# Editing a minibinder against nucleoside 2-deoxyribosyltransferase

The binder covered a patch of helices, strand and loops on nucleoside 2-deoxyribosyltransferase from Pseudomonadota, where nonpolar side chains lay among backbone groups open to hydrogen bonding. All structures and binding outcomes here were computed with a model, not measured.

Target sequence: MYTLIKPDDSLASRMPTPRVYLGGQSRGRDWRIDFFQRFARMDITFINPRREPFVDPEMEPLAHAKQVEWERKALDVADIGVFWLGEGLSNQAARVEIGYMIGAQKPVLLGAQPGFMGVEHLVGFSGLVVAPTLDGLMNRFASVVSGLQSS

Starting binder, 67 residues: MKVEIKIEKTDKEGWKKFGKIQKGFNGWVLDEANIKRNKKKGTLSFTLKFSREDVTEEEAKELVKKQ

Here is the predicted structure of the unmutated complex.
Amino acid sequence: MYTLIKPDDSLASRMPTPRVYLGGQSRGRDWRIDFFQRFARMDITFINPRREPFVDPEMEPLAHAKQVEWERKALDVADIGVFWLGEGLSNQAARVEIGYMIGAQKPVLLGAQPGFMGVEHLVGFSGLVVAPTLDGLMNRFASVVSGLQSS
Amino acid sequence: MKVEIKIEKTDKEGWKKFGKIQKGFNGWVLDEANIKRNKKKGTLSFTLKFSREDVTEEEAKELVKKQ
Repeated sequence: MYTLIKPDDSLASRMPTPRVYLGGQSRGRDWRIDFFQRFARMDITFINPRREPFVDPEMEPLAHAKQVEWERKALDVADIGVFWLGEGLSNQAARVEIGYMIGAQKPVLLGAQPGFMGVEHLVGFSGLVVAPTLDGLMNRFASVVSGLQSS
Repeated sequence: MKVEIKIEKTDKEGWKKFGKIQKGFNGWVLDEANIKRNKKKGTLSFTLKFSREDVTEEEAKELVKKQ
């Protein structure tokens, strides 16, 4: 069974490896649920930075600043970043986080909906190959962790 | 020409080694990543497969040297 770390959780607790930061789209249906369902039996850690409620960064700037500090610490403890860039929002925080993890020499897997604004710049800067569907992103992650399912 | 390069490594800091190799293949397609853990040794063994379409022979040789 996986361990799930959420924004209010301690980052000093026991976290089975790899510790997987699930970044990107933070509105609409939480795409990360598909990862939790597909990889439910893996003894790994998922870090979900999406807050369950309702903290609007424009309405609650101090709570947002604390969230951003937590996210940076989460990136520091993560072993691998997995990012899904959904259509309709800029995902500027995810772009910063991707750059941070690449600079820290950590592996990154990137997915984005076709037509995501700015993907060509992100790809040119990062060199990452974009999975055009969430299923494709999950297939790449499955390949990365398949050897860890030893009985 | 299209070139396919396979990297096989075992390392105690395997996730960082994977990330470092990925960064060194900027502009290459990562076609496959397979990772196995040796819990007794505390290592990761991994196979990464990269491809690129417009590679010259000299470019391919230099990328191997950088490994």

The binder faced this surface mainly with its first helix, its second strand and the loop between them. Each round edited the best design so far.

## Round 1: p.Gly19Lys and p.Gln22Ile

In the binder's helix, Gly19 grazed target Gln105, Lys106 and Pro107, while Gln22 hydrogen-bonded to the backbone of target Val108. The variant's predicted affinity came out far behind the starting design's. No reliable pose emerged; crowding at position 19 or loss of the hydrogen-bonding amide could have been responsible.

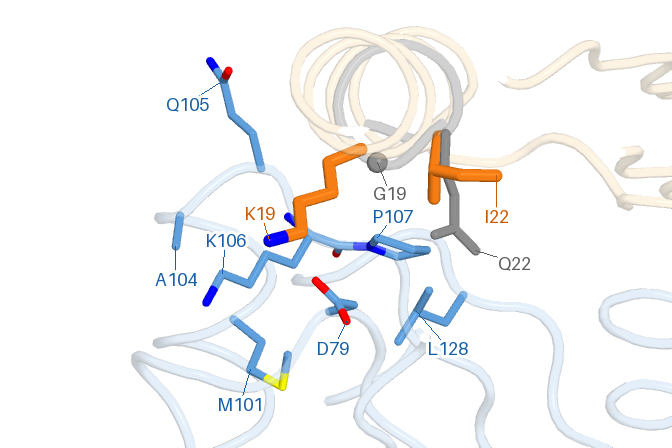
Edits p.Gly19Lys and p.Gln22Ile on the earlier pose near target Gln105, Pro107 and Leu128, with old side chains gray, new ones orange and target residues blue. In every panel, a dashed line is a polar contact in that particular model; the description keeps to bonds found in a majority of the models.

## Round 2: p.Leu30Phe

Leu30, in the binder's strand, had no lasting contact with the target. Carrying p.Leu30Phe, the binder was predicted to attach more firmly, and the edit was kept. The new ring rested against target Leu109 and Val144, probably reaching nonpolar surface that leucine had left uncovered.

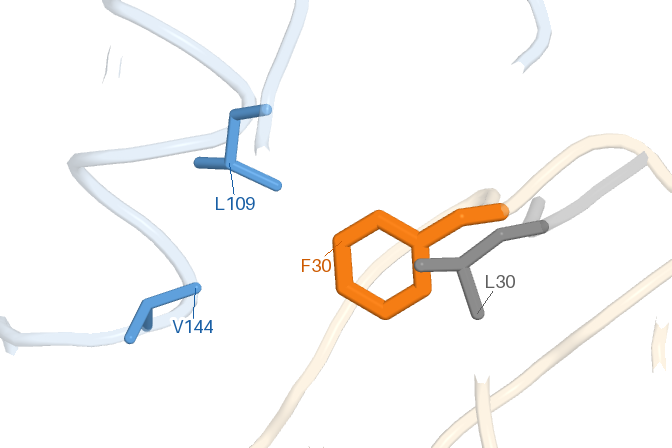
Edit p.Leu30Phe beside target Leu109 and Val144.

## Round 3: p.Ala33Ile

The binder's strand residue Ala33 lay against target Val144 and hydrogen-bonded through its backbone to target Ser143. Modelled affinity fell sharply from that of the best design so far. The variant could not be placed with confidence, perhaps because a branched side chain did not fit so near the target helix.

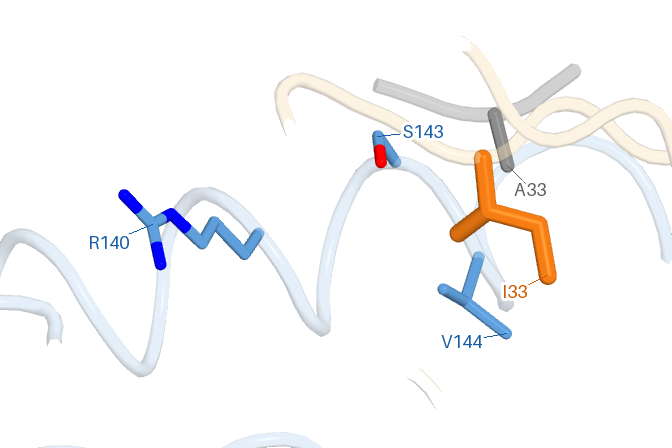
Edit p.Ala33Ile on the earlier pose, with target Arg140, Ser143 and Val144.

## Round 4: p.Asn26Pro and p.Asn34Lys

Asn26 in the binder's loop rested on target Gly127, and Asn34 in its strand brushed target Ser143. With both edits, the binder was expected to be stronger, and both were carried forward.

The new residues touched those same partners only lightly. Elsewhere, binder Asp11 gained packing and a hydrogen bond with target Thr17, while binder Trp15 left target Leu148. Proline may have stiffened the loop, but neither edit was tested alone.

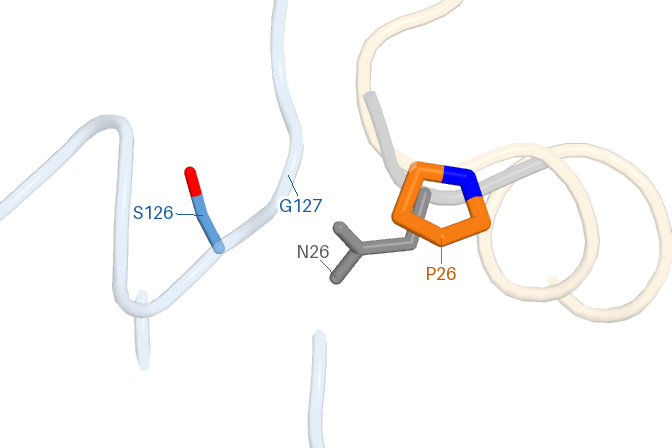
Edit p.Asn26Pro beside target Ser126 and Gly127.

## Round 5: p.Trp15Asn

Trp15, in the binder's helix, lay across target Pro18, Asp79 and Val144. The computed verdict was a severely impaired binder. The pose shifted: the asparagine's backbone bonded to target Arg19, and binder Asp11 and Phe18 lost target Thr17 and Pro107, respectively. New contacts from binder Phe30 and Lys34 did not compensate, suggesting that the broad indole ring had anchored the helix.

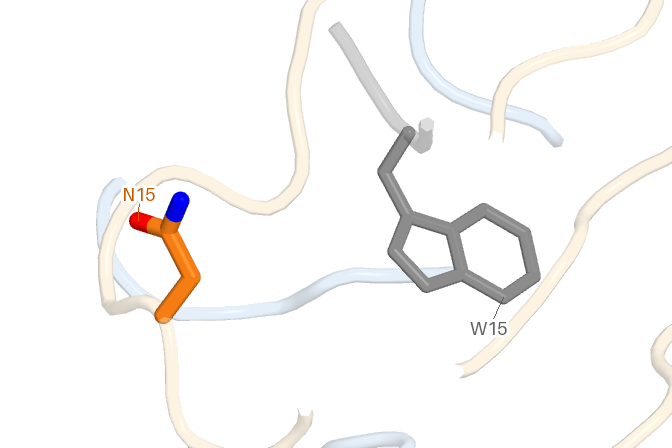
Edit p.Trp15Asn, with the old binder laid onto the new pose and no target residue near enough to draw.

## Round 6: p.Trp28Tyr

The binder's loop residue Trp28 only skimmed target Val129. In the modelled complex, the variant bound less favorably than the best design so far. Tyrosine kept that light touch, but binder Arg37 lost target Leu148, and binder Asp11 came near the like-charged target Asp79. The cost may therefore have been indirect.

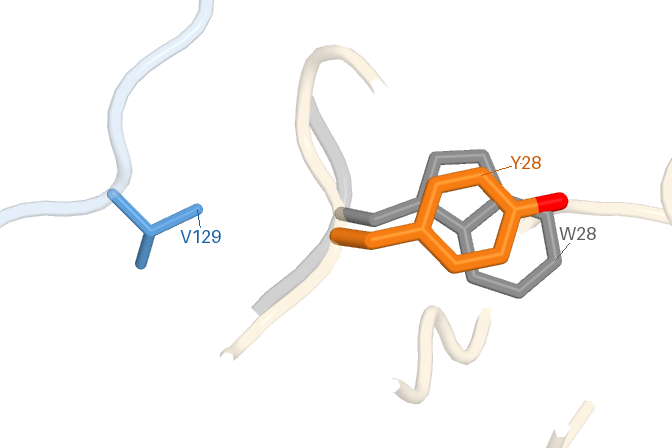
Edit p.Trp28Tyr beside target Val129.

## Round 7: p.Pro26Leu and p.Arg37Met

Binder Pro26 grazed target Gly127. Arg37, in the binder's strand, hydrogen-bonded to the side chain and backbone of target Thr17 and leaned on target Leu148. Predicted affinity came out far behind the best design so far. No dependable pose was found. Methionine cannot donate arginine's hydrogen bonds, although the loop edit may also have hurt.

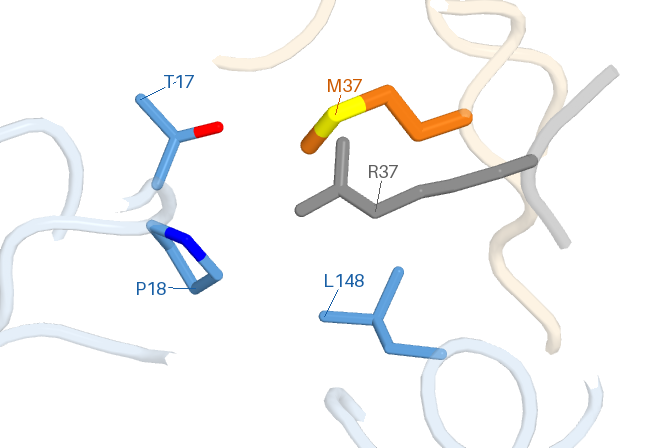
Edit p.Arg37Met with target Thr17, Pro18 and Leu148.

## Round 8: p.Arg37Lys

Binder Arg37 spanned target Thr17 and Leu148. Carrying lysine there, the binder was predicted to attach less firmly. Lysine merely brushed target Ser151, binder Ala33 lost its bond to target Ser143, and binder Asp11 neared target Asp79. Positive charge alone seemed insufficient without arginine's reach and forked hydrogen-bonding tip.

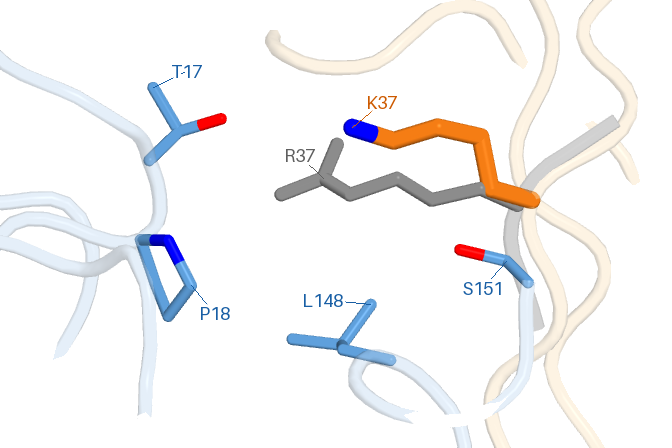
Edit p.Arg37Lys with target Thr17, Leu148 and Ser151.

## Round 9: p.Gly19Asp and p.Gln22Glu

Binder Gly19 skimmed the target loop from Gln105 to Pro107, while binder Gln22 bonded to the backbone of target Val108 and rested on target Leu128. Computed affinity was greatly diminished. The model gave no trustworthy pose. Charged glutamate cannot donate a hydrogen bond to a backbone carbonyl, and aspartate may have crowded the loop; either could explain the loss.

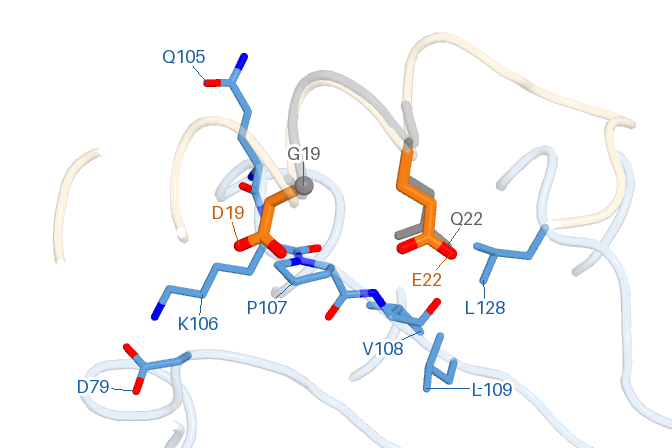
Edits p.Gly19Asp and p.Gln22Glu on the earlier pose, near target Pro107, Val108 and Leu128.

## Round 10: p.Phe25Met and p.Ala33Val

Phe25 in the binder's loop brushed target Gly127, and binder Ala33 engaged target Ser143 and Val144. The binder was expected to be weaker than the best design so far.

Methionine made no stable contact, and valine kept target Val144 but lost the backbone hydrogen bond. Binder Ile35 and Arg37 also lost packing, though binder Lys20 and Lys23 gained some. As in round 3, branching at position 33 may have displaced the strand.

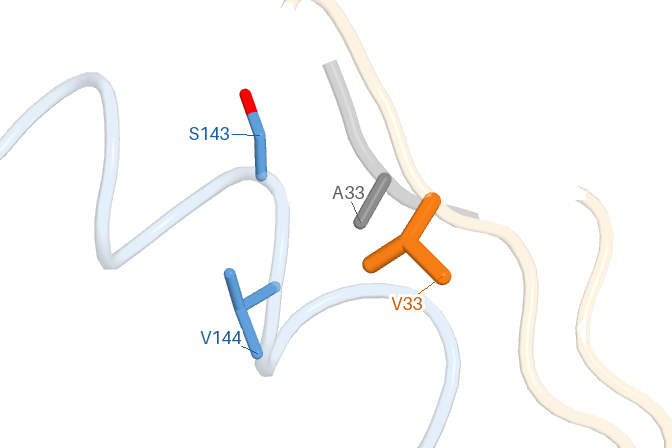
Edit p.Ala33Val beside target Ser143 and Val144.

## Round 11: p.Phe18Met and p.Val29Phe

Phe18 in the binder's helix sat against target Pro107 and Val144, and Val29 in its strand against target Val129. The predicted verdict was a badly impaired binder. The new Phe29 also reached target Arg140, but binder Met18 and Trp15 lost target Val144, and binder Phe30 lost target Leu109. The nonpolar cluster apparently loosened, through either edit or both.

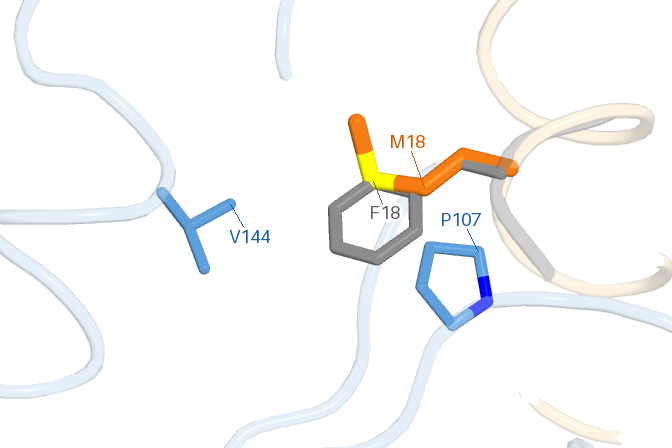
Edit p.Phe18Met beside target Pro107 and Val144.

## Round 12: p.Gly19Lys and p.Val29Thr

Binder Gly19 lay lightly against the target loop around Lys106, and binder Val29 covered target Val129. In the model, the variant bound far less favorably. Its placement was uncertain, as with every replacement of Gly19. That suggested little room for a side chain there, although a second edit was always present.

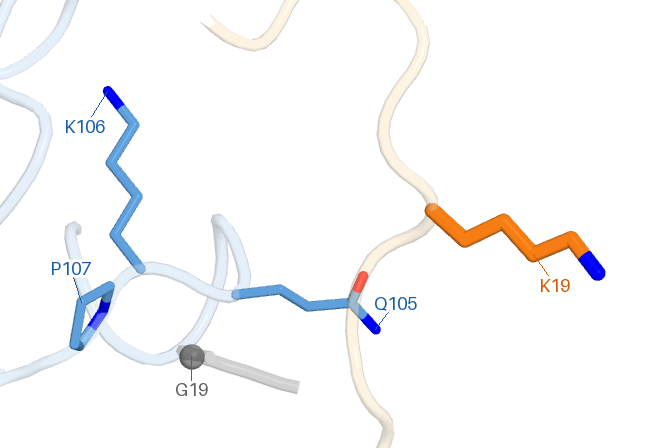
Edit p.Gly19Lys on the earlier pose, with target Gln105, Lys106 and Pro107.

## Round 13: p.Val29Thr and p.Arg37Tyr

Binder Val29 contacted target Val129, while binder Arg37 held target Thr17 and Leu148. Modelled affinity came out far behind the best design so far. Both new residues made only glancing contacts, and target Thr17 lost its bonds to binder positions 11 and 37. That loss, or a polar hydroxyl beside target Val129, plausibly contributed.

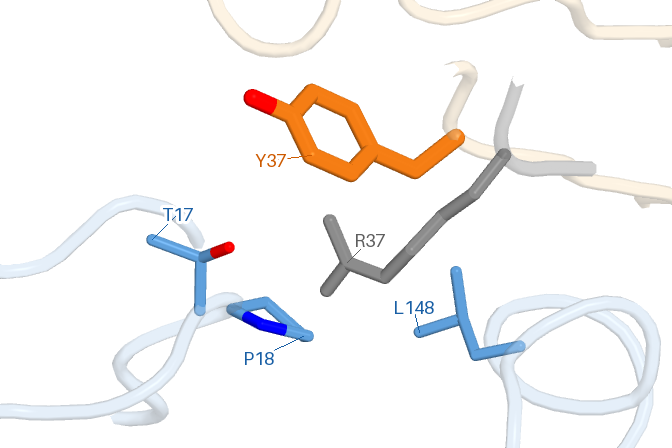
Edit p.Arg37Tyr with target Thr17, Pro18 and Leu148.

## Round 14: p.Lys23Leu

Lys23, in the binder's helix, just reached target Ile102. Carrying leucine, the binder was predicted to attach much less firmly. No convincing pose remained, and the light original contact did not explain so large a loss.

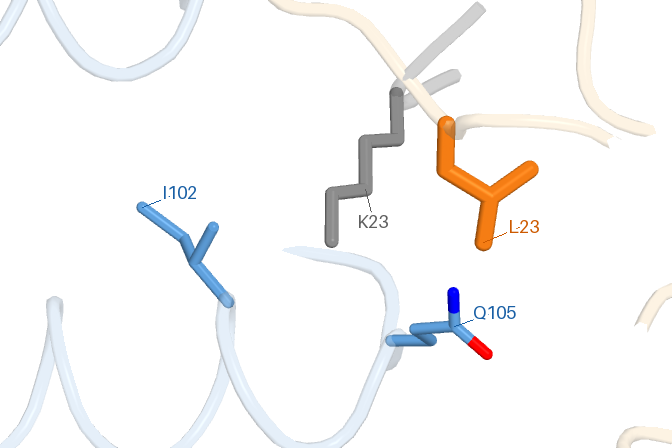
Edit p.Lys23Leu beside target Ile102 and Gln105.

## Round 15: p.Phe18Met and p.Pro26Thr

Binder Phe18 bridged target Pro107 and Val144, and binder Pro26 skimmed target Gly127. Predicted affinity dropped steeply. Threonine settled onto target Gly127, but methionine only grazed target Pro107, binder Trp15 lost target Val144, and binder Asp11 lost target Thr17. The resemblance to round 11 pointed toward the missing ring, without isolating it.

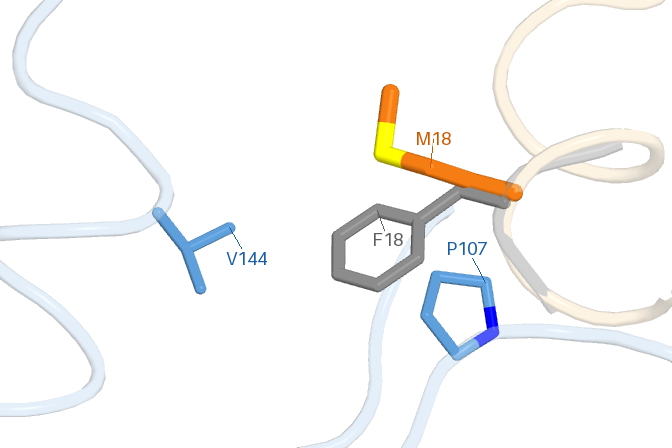
Edit p.Phe18Met with target Pro107 and Val144.

## Round 16: p.Asp11Glu and p.Ile21Val

In the binder's helix, Asp11 touched and hydrogen-bonded to target Thr17, while Ile21 had no persistent target contact. With both edits, the binder was expected to be far weaker. The pose was unresolved, so contacts offered no explanation. Shortening Ile21 might have disturbed the binder's own packing.

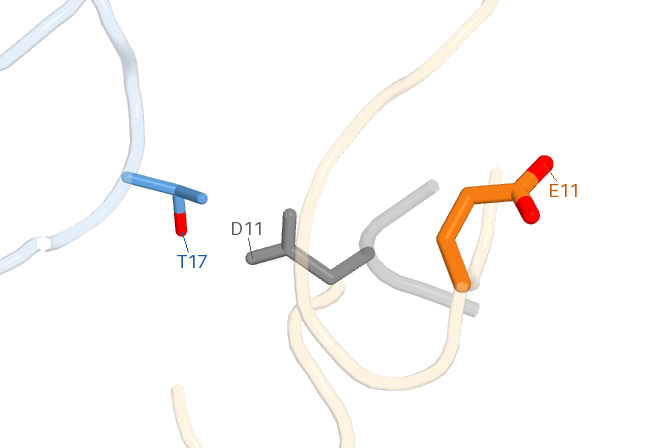
Edit p.Asp11Glu on the earlier pose, beside target Thr17.

## Round 17: p.Phe18Tyr

Binder Phe18 nestled against target Pro107 and Val144. The computed verdict was a greatly impaired binder. Tyrosine kept both contacts, but binder Phe30 lost target Leu109 and binder Asp11 lost target Thr17. The added hydroxyl probably fitted poorly in this nonpolar site.

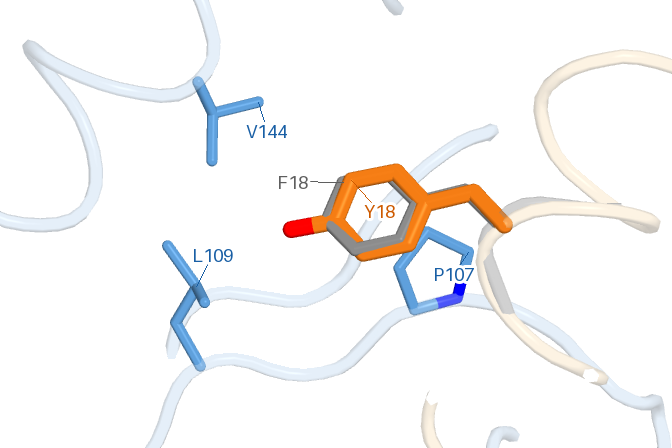
Edit p.Phe18Tyr with target Pro107, Leu109 and Val144.

## Round 18: p.Asp11Glu and p.Lys23Gln

Binder Asp11 bonded to target Thr17, and binder Lys23 brushed target Ile102. In the modelled complex, the variant bound more favorably than the best design so far, and both edits were kept.

Glutamate preserved the bond to target Thr17, while glutamine lay against target Ile102 and hydrogen-bonded to its backbone. The backbone of binder Phe30 also bonded to target Arg140, and binder Glu32 met target Ser143. Glutamine's amide was a plausible source of the gain, but the edits were not separated.

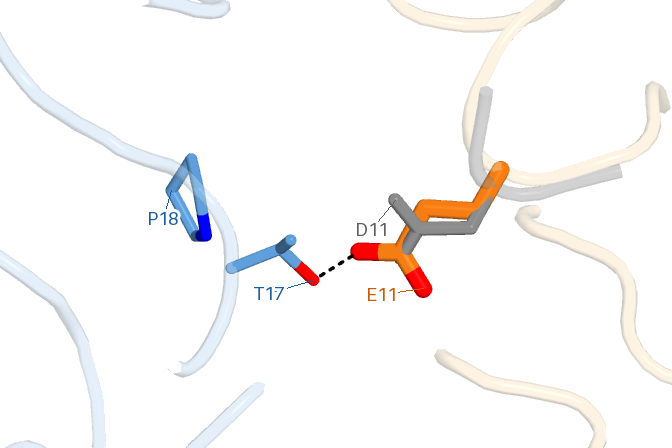
Edit p.Asp11Glu beside target Thr17 and Pro18.

## The final design and the target's preferences

The overall best design carried p.Asp11Glu, p.Lys23Gln, p.Asn26Pro, p.Leu30Phe and p.Asn34Lys. It was predicted to bind far better than the start, with a confidently modelled interface.

Final sequence: MKVEIKIEKTEKEGWKKFGKIQQGFPGWVFDEAKIKRNKKKGTLSFTLKFSREDVTEEEAKELVKKQ

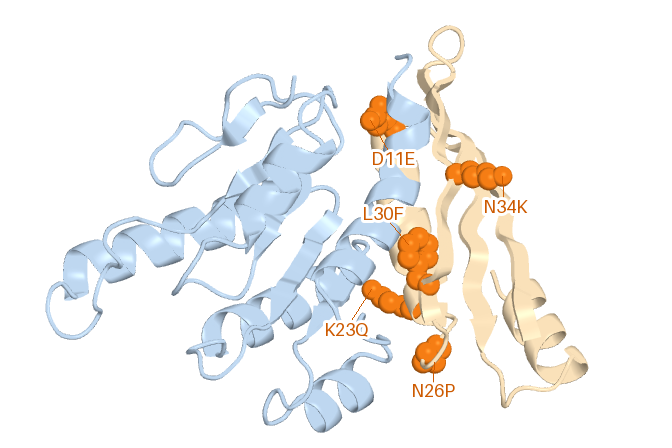
The final complex, with the target pale blue, the binder pale orange and side chains that differ from the start as orange spheres.

The predictions favored an aromatic cluster of binder Trp15, Phe18 and Phe30 around target Val144, flanked by the binder's nonpolar Val29 and Ile35. Around it, they favored hydrogen-bonding side chains: binder Arg37 and an acidic residue 11 at target Thr17, and binder Gln22 and Gln23 at the backbone of target Val108 and Ile102. Small residues suited binder positions 19 and 33, while binder Pro26 and Lys34 were supported only as a pair.

They disfavored asparagine at binder position 15, tyrosine at 18 or 28, leucine at 23, branching at 33 and even lysine at 37. On the evidence of paired edits only, they also argued against methionine at 18 and against replacing binder Gly19, Gln22 or Val29.